# Mutating a minibinder against toxin RelE3

On toxin RelE3 from Cytophagia, the binder covers a surface built from strands, neighboring loops and parts of helices, where nonpolar side chains lie among arginines and lysines. The binder is a helical protein of 82 residues that meets this surface mainly through its first helix. All structures and binding outcomes here are computed rather than measured.

Target sequence: MQVVYLKRFSKDLDKITQPKDRKAIAEVIELVKQAEKIEELPGVKKLAGFDNAFRLRSGNYRIGVFMEGNIVQFARVAHRKDIYKMFP

Starting binder: DEYIDNFEDLVFSFSYIVENPEKYGGKVDKKLRAGLKEVIRLLRKIIKSGKFKKVKKSVDRLIEVAGKYSKEMVEMIEKVFQ

Each candidate is compared with its parent, the best design so far, and its mutations carry forward only if it becomes the new parent. Mutations are always in the binder, and target residues are identified as such.

## Candidate 1: E8D, F12A, R44E

What is the expected effect of E8D, F12A and R44E on binding?

Prediction: Expected to diminish binding greatly.

In the parent, E8 forms a salt bridge with target R80, F12 nestles among target L47, R62, I83 and M86, and R44 hydrogen-bonds to the target backbone at Y84 and F87. The candidate has no reliable bound structure. Removing the F12 ring plausibly leaves a cavity, but no mutation is tested alone.

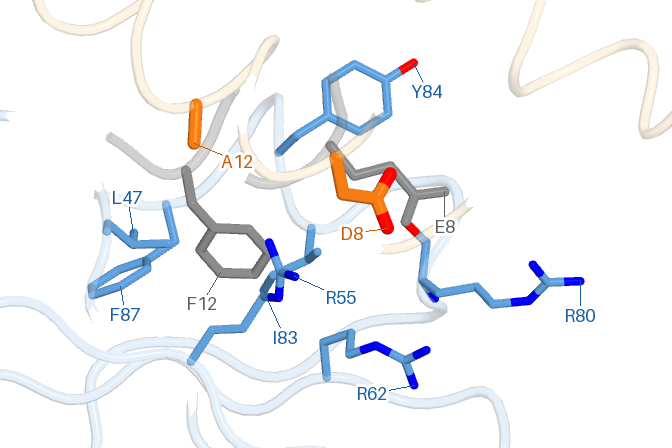
F12A and E8D near target L47, R80 and I83, with old side chains gray, new ones orange and target residues blue. These views use one predicted model apiece and draw its polar contacts as dashes; the text follows the consensus of the predictions, so the two can differ.

## Candidate 2: F12M, S13I, R44E

Is there any binding penalty from F12M, S13I and R44E?

Prediction: Yes, a large penalty.

In helix 1, methionine replaces a flat ring with a flexible chain, and isoleucine lacks the hydroxyl that bonds S13 to the backbone of target A48. Position 44, in helix 2, reverses charge. The candidate cannot be placed confidently, so the cause stays unresolved.

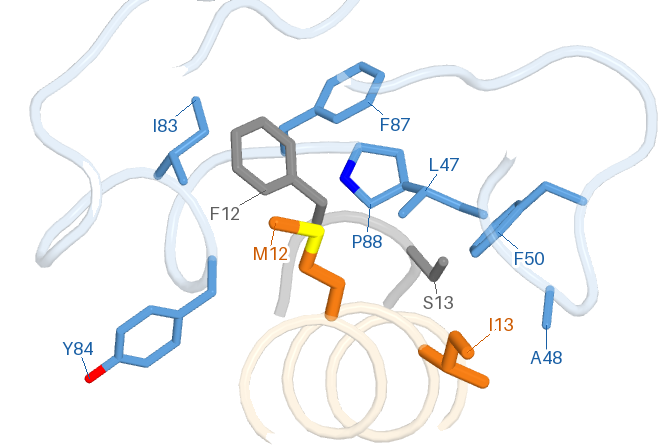
F12M and S13I beside target L47, A48, F50 and I83.

## Candidate 3: D5W, V11Y, S13Y

Are D5W, V11Y and S13Y expected to enhance or reduce affinity?

Prediction: Expected to reduce it sharply.

The parent's D5 pairs with target R57 and R80, while V11 rests on target I83. Large aromatics remove that charge and may crowd the face of helix 1, although no dependable pose is available to confirm this.

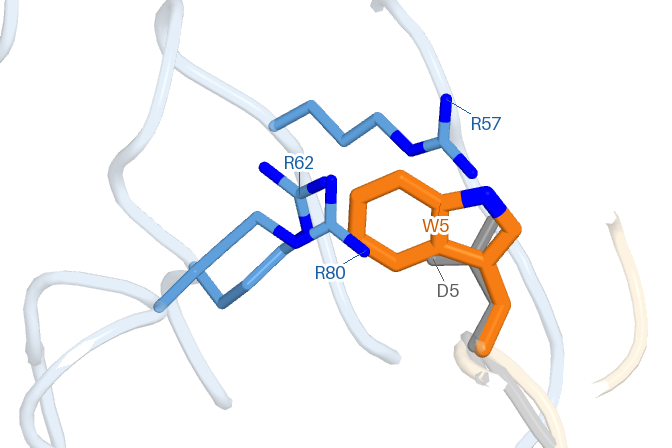
D5W laid onto the parent's pose, near target R57, R62 and R80.

## Candidate 4: D9Q, V18L, K48R

Is the D9Q, V18L, K48R variant affinity-enhancing, affinity-reducing or neutral?

Prediction: Strongly affinity-reducing.

D9 forms salt bridges with target K45 and R55, which neutral glutamine cannot reproduce. The changes at V18, against target F87, and K48, grazing target Y84, are chemically milder. The lost charge is therefore a reasonable suspect, but the candidate's placement is uncertain.

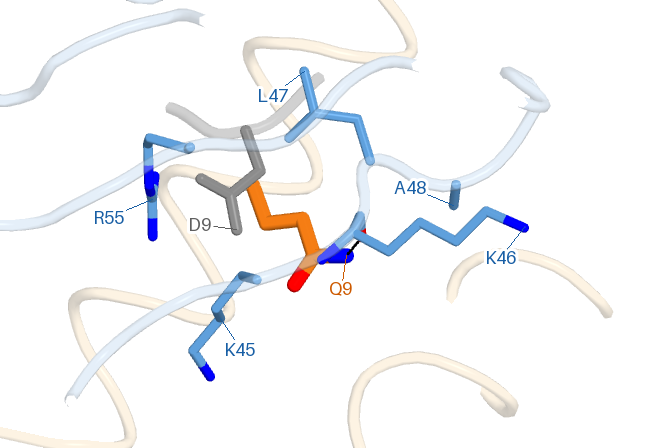
D9Q beside target K45, L47 and R55.

## Candidate 5: N20H, Y24F, M76I

Do N20H, Y24F and M76I make the binder stickier?

Prediction: Yes, stickier.

Each position keeps its partners: loop residues H20 and F24 lie against target F66 and F50, respectively, and I76 in helix 4 covers target A48 and G49. Binder F12 also gains contact with target R55. The new side chains may fit these nonpolar patches better, though the credit belongs to the set. This candidate becomes the parent.

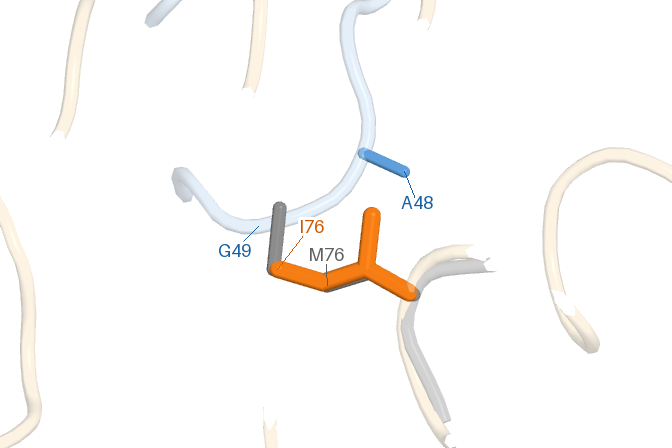
M76I against target A48 and G49.

## Candidate 6: D9L, Y16G, V80L

How are D9L, Y16G and V80L expected to affect binding?

Prediction: Expected to weaken it greatly.

The parent's Y16 spans a target patch that includes L47, F50, F66 and R76, while V80 only brushes target A48. Glycine removes the side chain and tends to destabilize helices, and D9L gives up salt bridges. Either could explain why no convincing complex emerges.

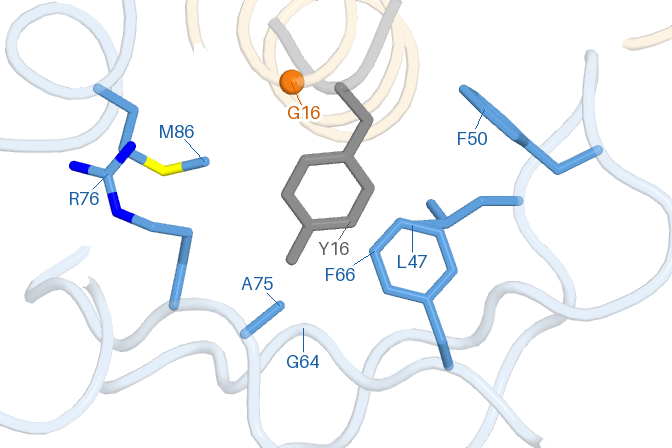
Y16G laid onto the parent's pose, among target L47, F50, F66 and R76.

## Candidate 7: I4L, K23R, R44K

Do I4L, K23R and R44K carry a binding penalty?

Prediction: Yes, a heavy one.

K23 makes a salt bridge with target E68 and a hydrogen bond to target Q73. R23 loses both, although its backbone bonds to target N52. L4 stays peripheral, and K44 gains hydrogen bonds to the target backbone. Elsewhere, binder D5 and N6 lose their links to target R80 and K45, respectively. These polar losses may outweigh the gains, even though every charge is conserved.

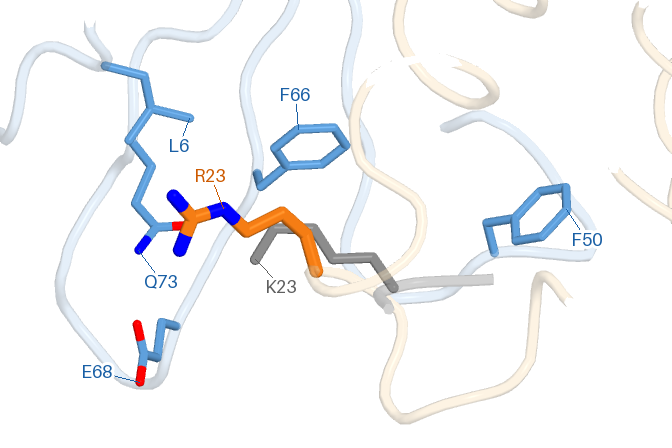
K23R near target F50, F66, E68 and Q73.

## Candidate 8: S15P, F24D, R44Y

Should S15P, F24D and R44Y raise or lower affinity?

Prediction: Expected to lower it substantially.

In the parent, S15, F24 and R44 touch target F87, F50 and Y84, respectively. Proline may distort helix 1, and aspartate puts a charge beside a nonpolar ring. Without a trustworthy pose, both explanations remain inferences.

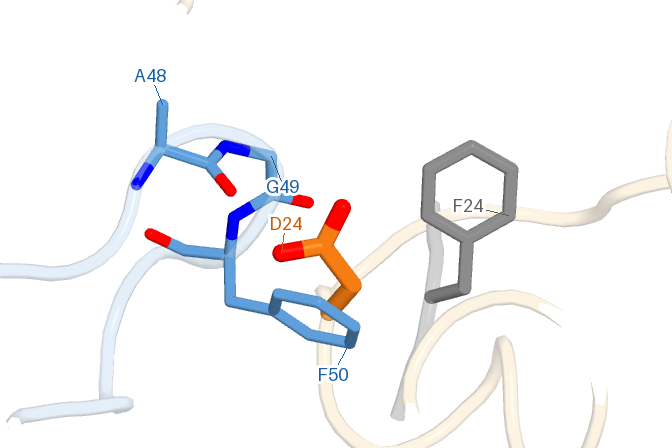
F24D laid onto the parent's pose, beside target A48, G49 and F50.

## Candidate 9: F24L, I40E, R44E

How should the affinity effect of F24L, I40E and R44E be classified?

Prediction: Strongly affinity-reducing.

The mutated positions still touch target F50, F87 and Y84, respectively. Packing around target F87 shifts, however, from binder S15 and V18 to V11 and L43. E40 may be costly because a carboxylate sheds water to sit against that ring, but its effect is not isolated.

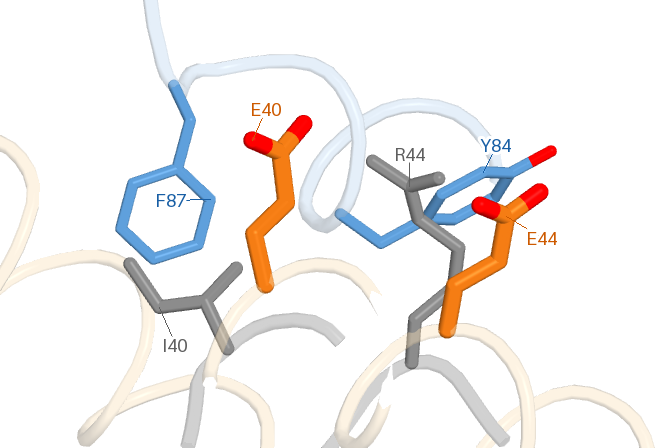
I40E and R44E beside target Y84 and F87.

## Candidate 10: E19I, K23V, K48W

Is the binder stickier with E19I, K23V and K48W?

Prediction: No, much less sticky.

I19 touches target R76 but gives up the salt bridges to target R8 and R76. V23 retains contact with target F50 while losing target F66, E68 and Q73. W48 now leans on target Y84, which apparently does not make up for the losses.

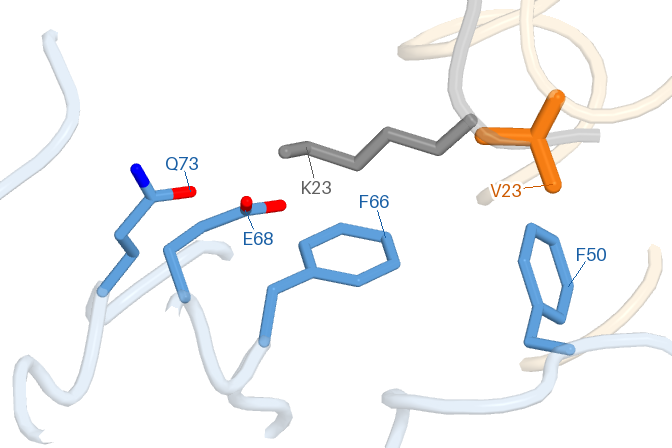
K23V near target F50, F66, E68 and Q73.

## Candidate 11: F12N, S13H, I76E

What should F12N, S13H and I76E do to binding?

Prediction: Expected to diminish it severely.

Asparagine replaces the extensively packed F12 ring with a small polar group. Histidine adds bulk beside target A48, and glutamate brings charge to where I76 covers target A48 and G49. Any of these could hurt, and no clear binding geometry is found.

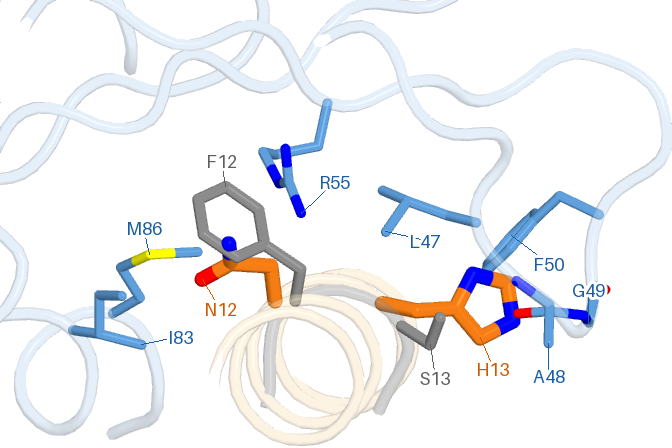
F12N and S13H laid onto the parent's pose, near target L47, A48, I83 and M86.

## Candidate 12: Y16L

Is there any binding penalty from Y16L?

Prediction: None; it is a bonus.

Leucine keeps tyrosine's contacts with target F50 and F66 but gives up target L47, G64, A75 and R76. Binder F12 shifts from target R55 and I83 toward I63 and R76, and binder S15 gains a hydrogen bond to the backbone of target F87. The smaller side chain may let helix 1 settle more comfortably. Y16L joins the parent.

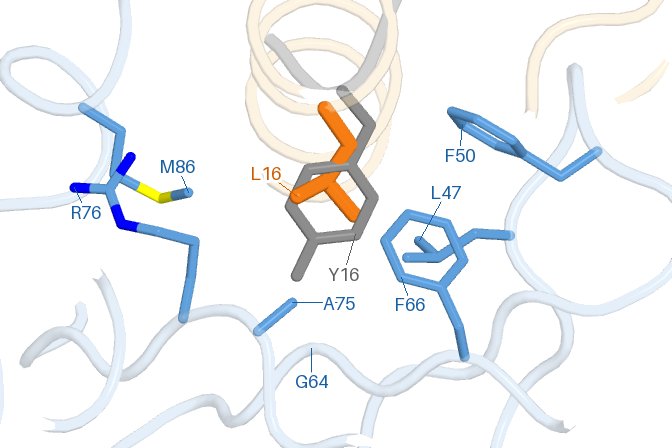
Y16L among target L47, F50, F66 and R76.

## Candidate 13: S13L

Is S13L expected to enhance or reduce affinity?

Prediction: Expected to reduce it greatly.

Leucine trades serine's hydrogen bond to the backbone of target A48 for packing against target L47 and F50. Binder F12 and L16 lose touch with target L47 and F50, respectively, and binder S15 loses its bond to target F87. This lone mutation suggests that position 13 needs a small hydrogen-bonding side chain that leaves room for its neighbors.

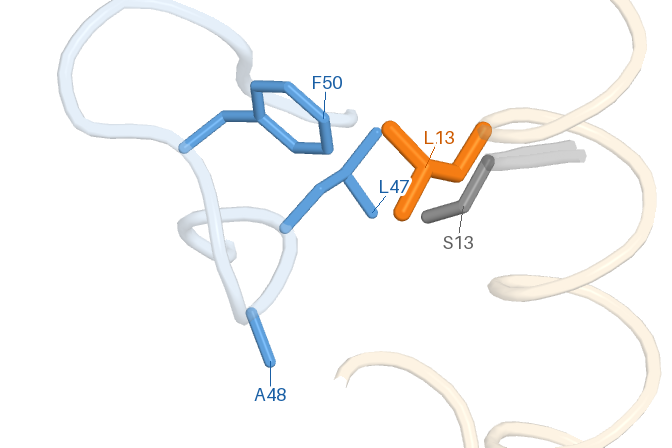
S13L beside target L47, A48 and F50.

## Candidate 14: S15T, K37I, R44E

Does the S15T, K37I, R44E variant count as affinity-enhancing, affinity-reducing or neutral?

Prediction: Affinity-enhancing.

T15 stays against target M86 and F87, I37 against target F87, and E44 against target Y84, although positions 15 and 44 lose hydrogen bonds to the target backbone. Binder V11 gains target M86, and F12 regains target I83. More nonpolar surroundings for target F87 may help. R44E, also present in earlier losing candidates, is tolerated here, but its own effect is unknown. All three mutations carry forward.

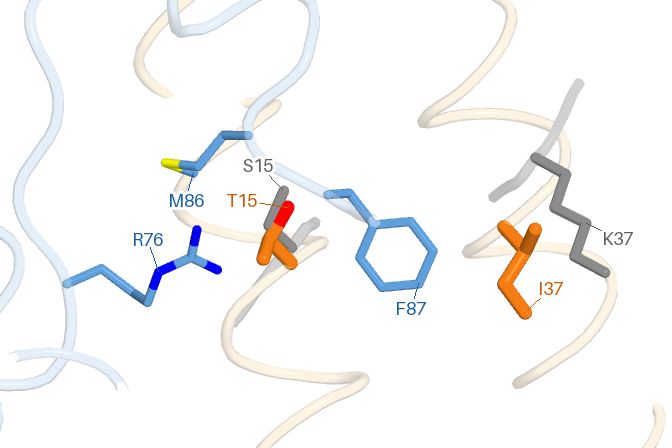
S15T and K37I near target R76, M86 and F87.

## Candidate 15: D5V

Does D5V make the binder stickier?

Prediction: No, far less sticky.

Aspartate's salt bridges with target R57 and R80 vanish, and valine merely skims the basic patch. Binder R41 also loses its hydrogen bond to the backbone of target F87. As the only mutation, D5V suggests that negative charge matters at this end of helix 1.

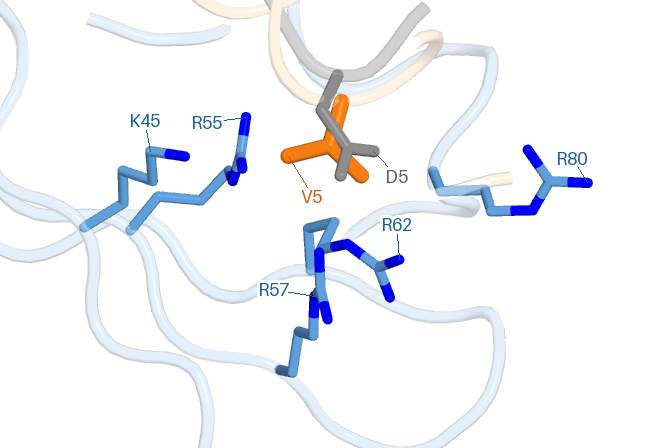
D5V near target K45, R55, R57, R62 and R80.

## Candidate 16: N6W, F12D, S13L

What effect on binding is expected from N6W, F12D and S13L?

Prediction: Expected to diminish it greatly.

N6W replaces a hydrogen-bond partner of target K45, F12D puts charge into a largely nonpolar contact, and S13L repeats a mutation that is costly alone. No credible bound arrangement is obtained to show how these combine.

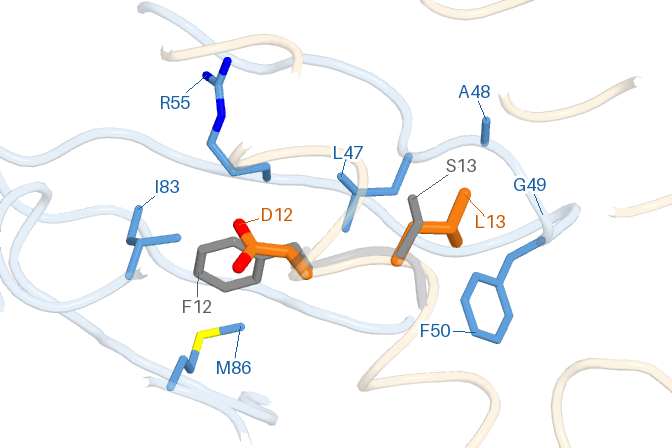
F12D and S13L laid onto the parent's pose, near target L47, A48, I83 and M86.

## Candidate 17: E8R, D9Y, L16I

Do E8R, D9Y and L16I bring a binding penalty?

Prediction: Yes, a large one.

E8R invites repulsion from target R80, and D9Y removes the charge paired with target K45 and R55. L16I moves a branch point beside target F50 and F66. The charge changes seem the likelier cause, but the pose is too uncertain to tell.

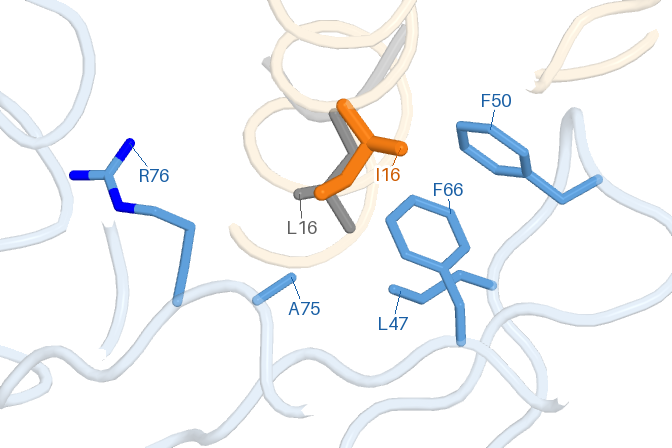
L16I laid onto the parent's pose, near target F50, F66 and R76.

## The resulting design

The best design is candidate 14, which carries S15T, Y16L, N20H, Y24F, K37I, R44E and M76I. It has a confidently modelled interface and is predicted to bind far better than the starting binder.

Final binder: DEYIDNFEDLVFSFTLIVEHPEKFGGKVDKKLRAGLIEVIRLLEKIIKSGKFKKVKKSVDRLIEVAGKYSKEMVEIIEKVFQ

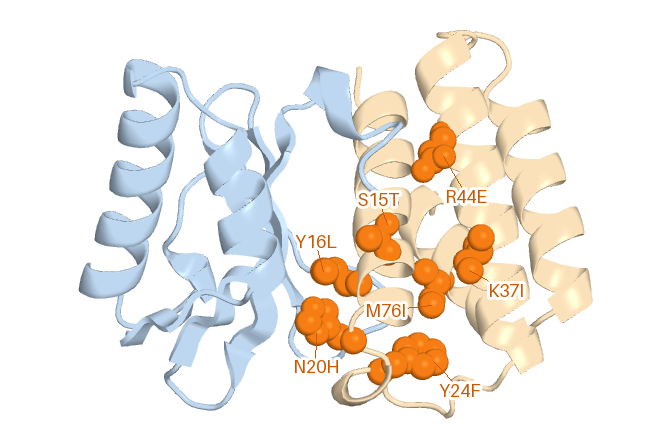
The final complex, with the target pale blue, the binder pale orange and side chains that differ from the start as orange spheres.

## What this target wants from a binder

The predictions favor acidic residues along helix 1, with D5, E8, D9 and E19 facing the target's arginines and lysine. They also favor a small hydrogen-bonding S13 beside target A48. Single mutations support D5 and S13, whereas the case for the other acids, the central aromatic F12, and K23 opposite target E68 and Q73 rests on contacts and combined mutations.

For packing, the predictions favor leucine over tyrosine at binder position 16, against target F50 and F66. H20, F24 and I76 are favored as one group, and T15, I37 and E44, around target Y84, M86 and F87, as another.

The predictions argue against removing or reversing the acidic charges of helix 1 and against adding bulk at position 13. More tentatively, they discourage replacing F12 or K23, putting proline or glycine within helix 1, and placing acids at the nonpolar contacts made by binder positions 24, 40 and 76.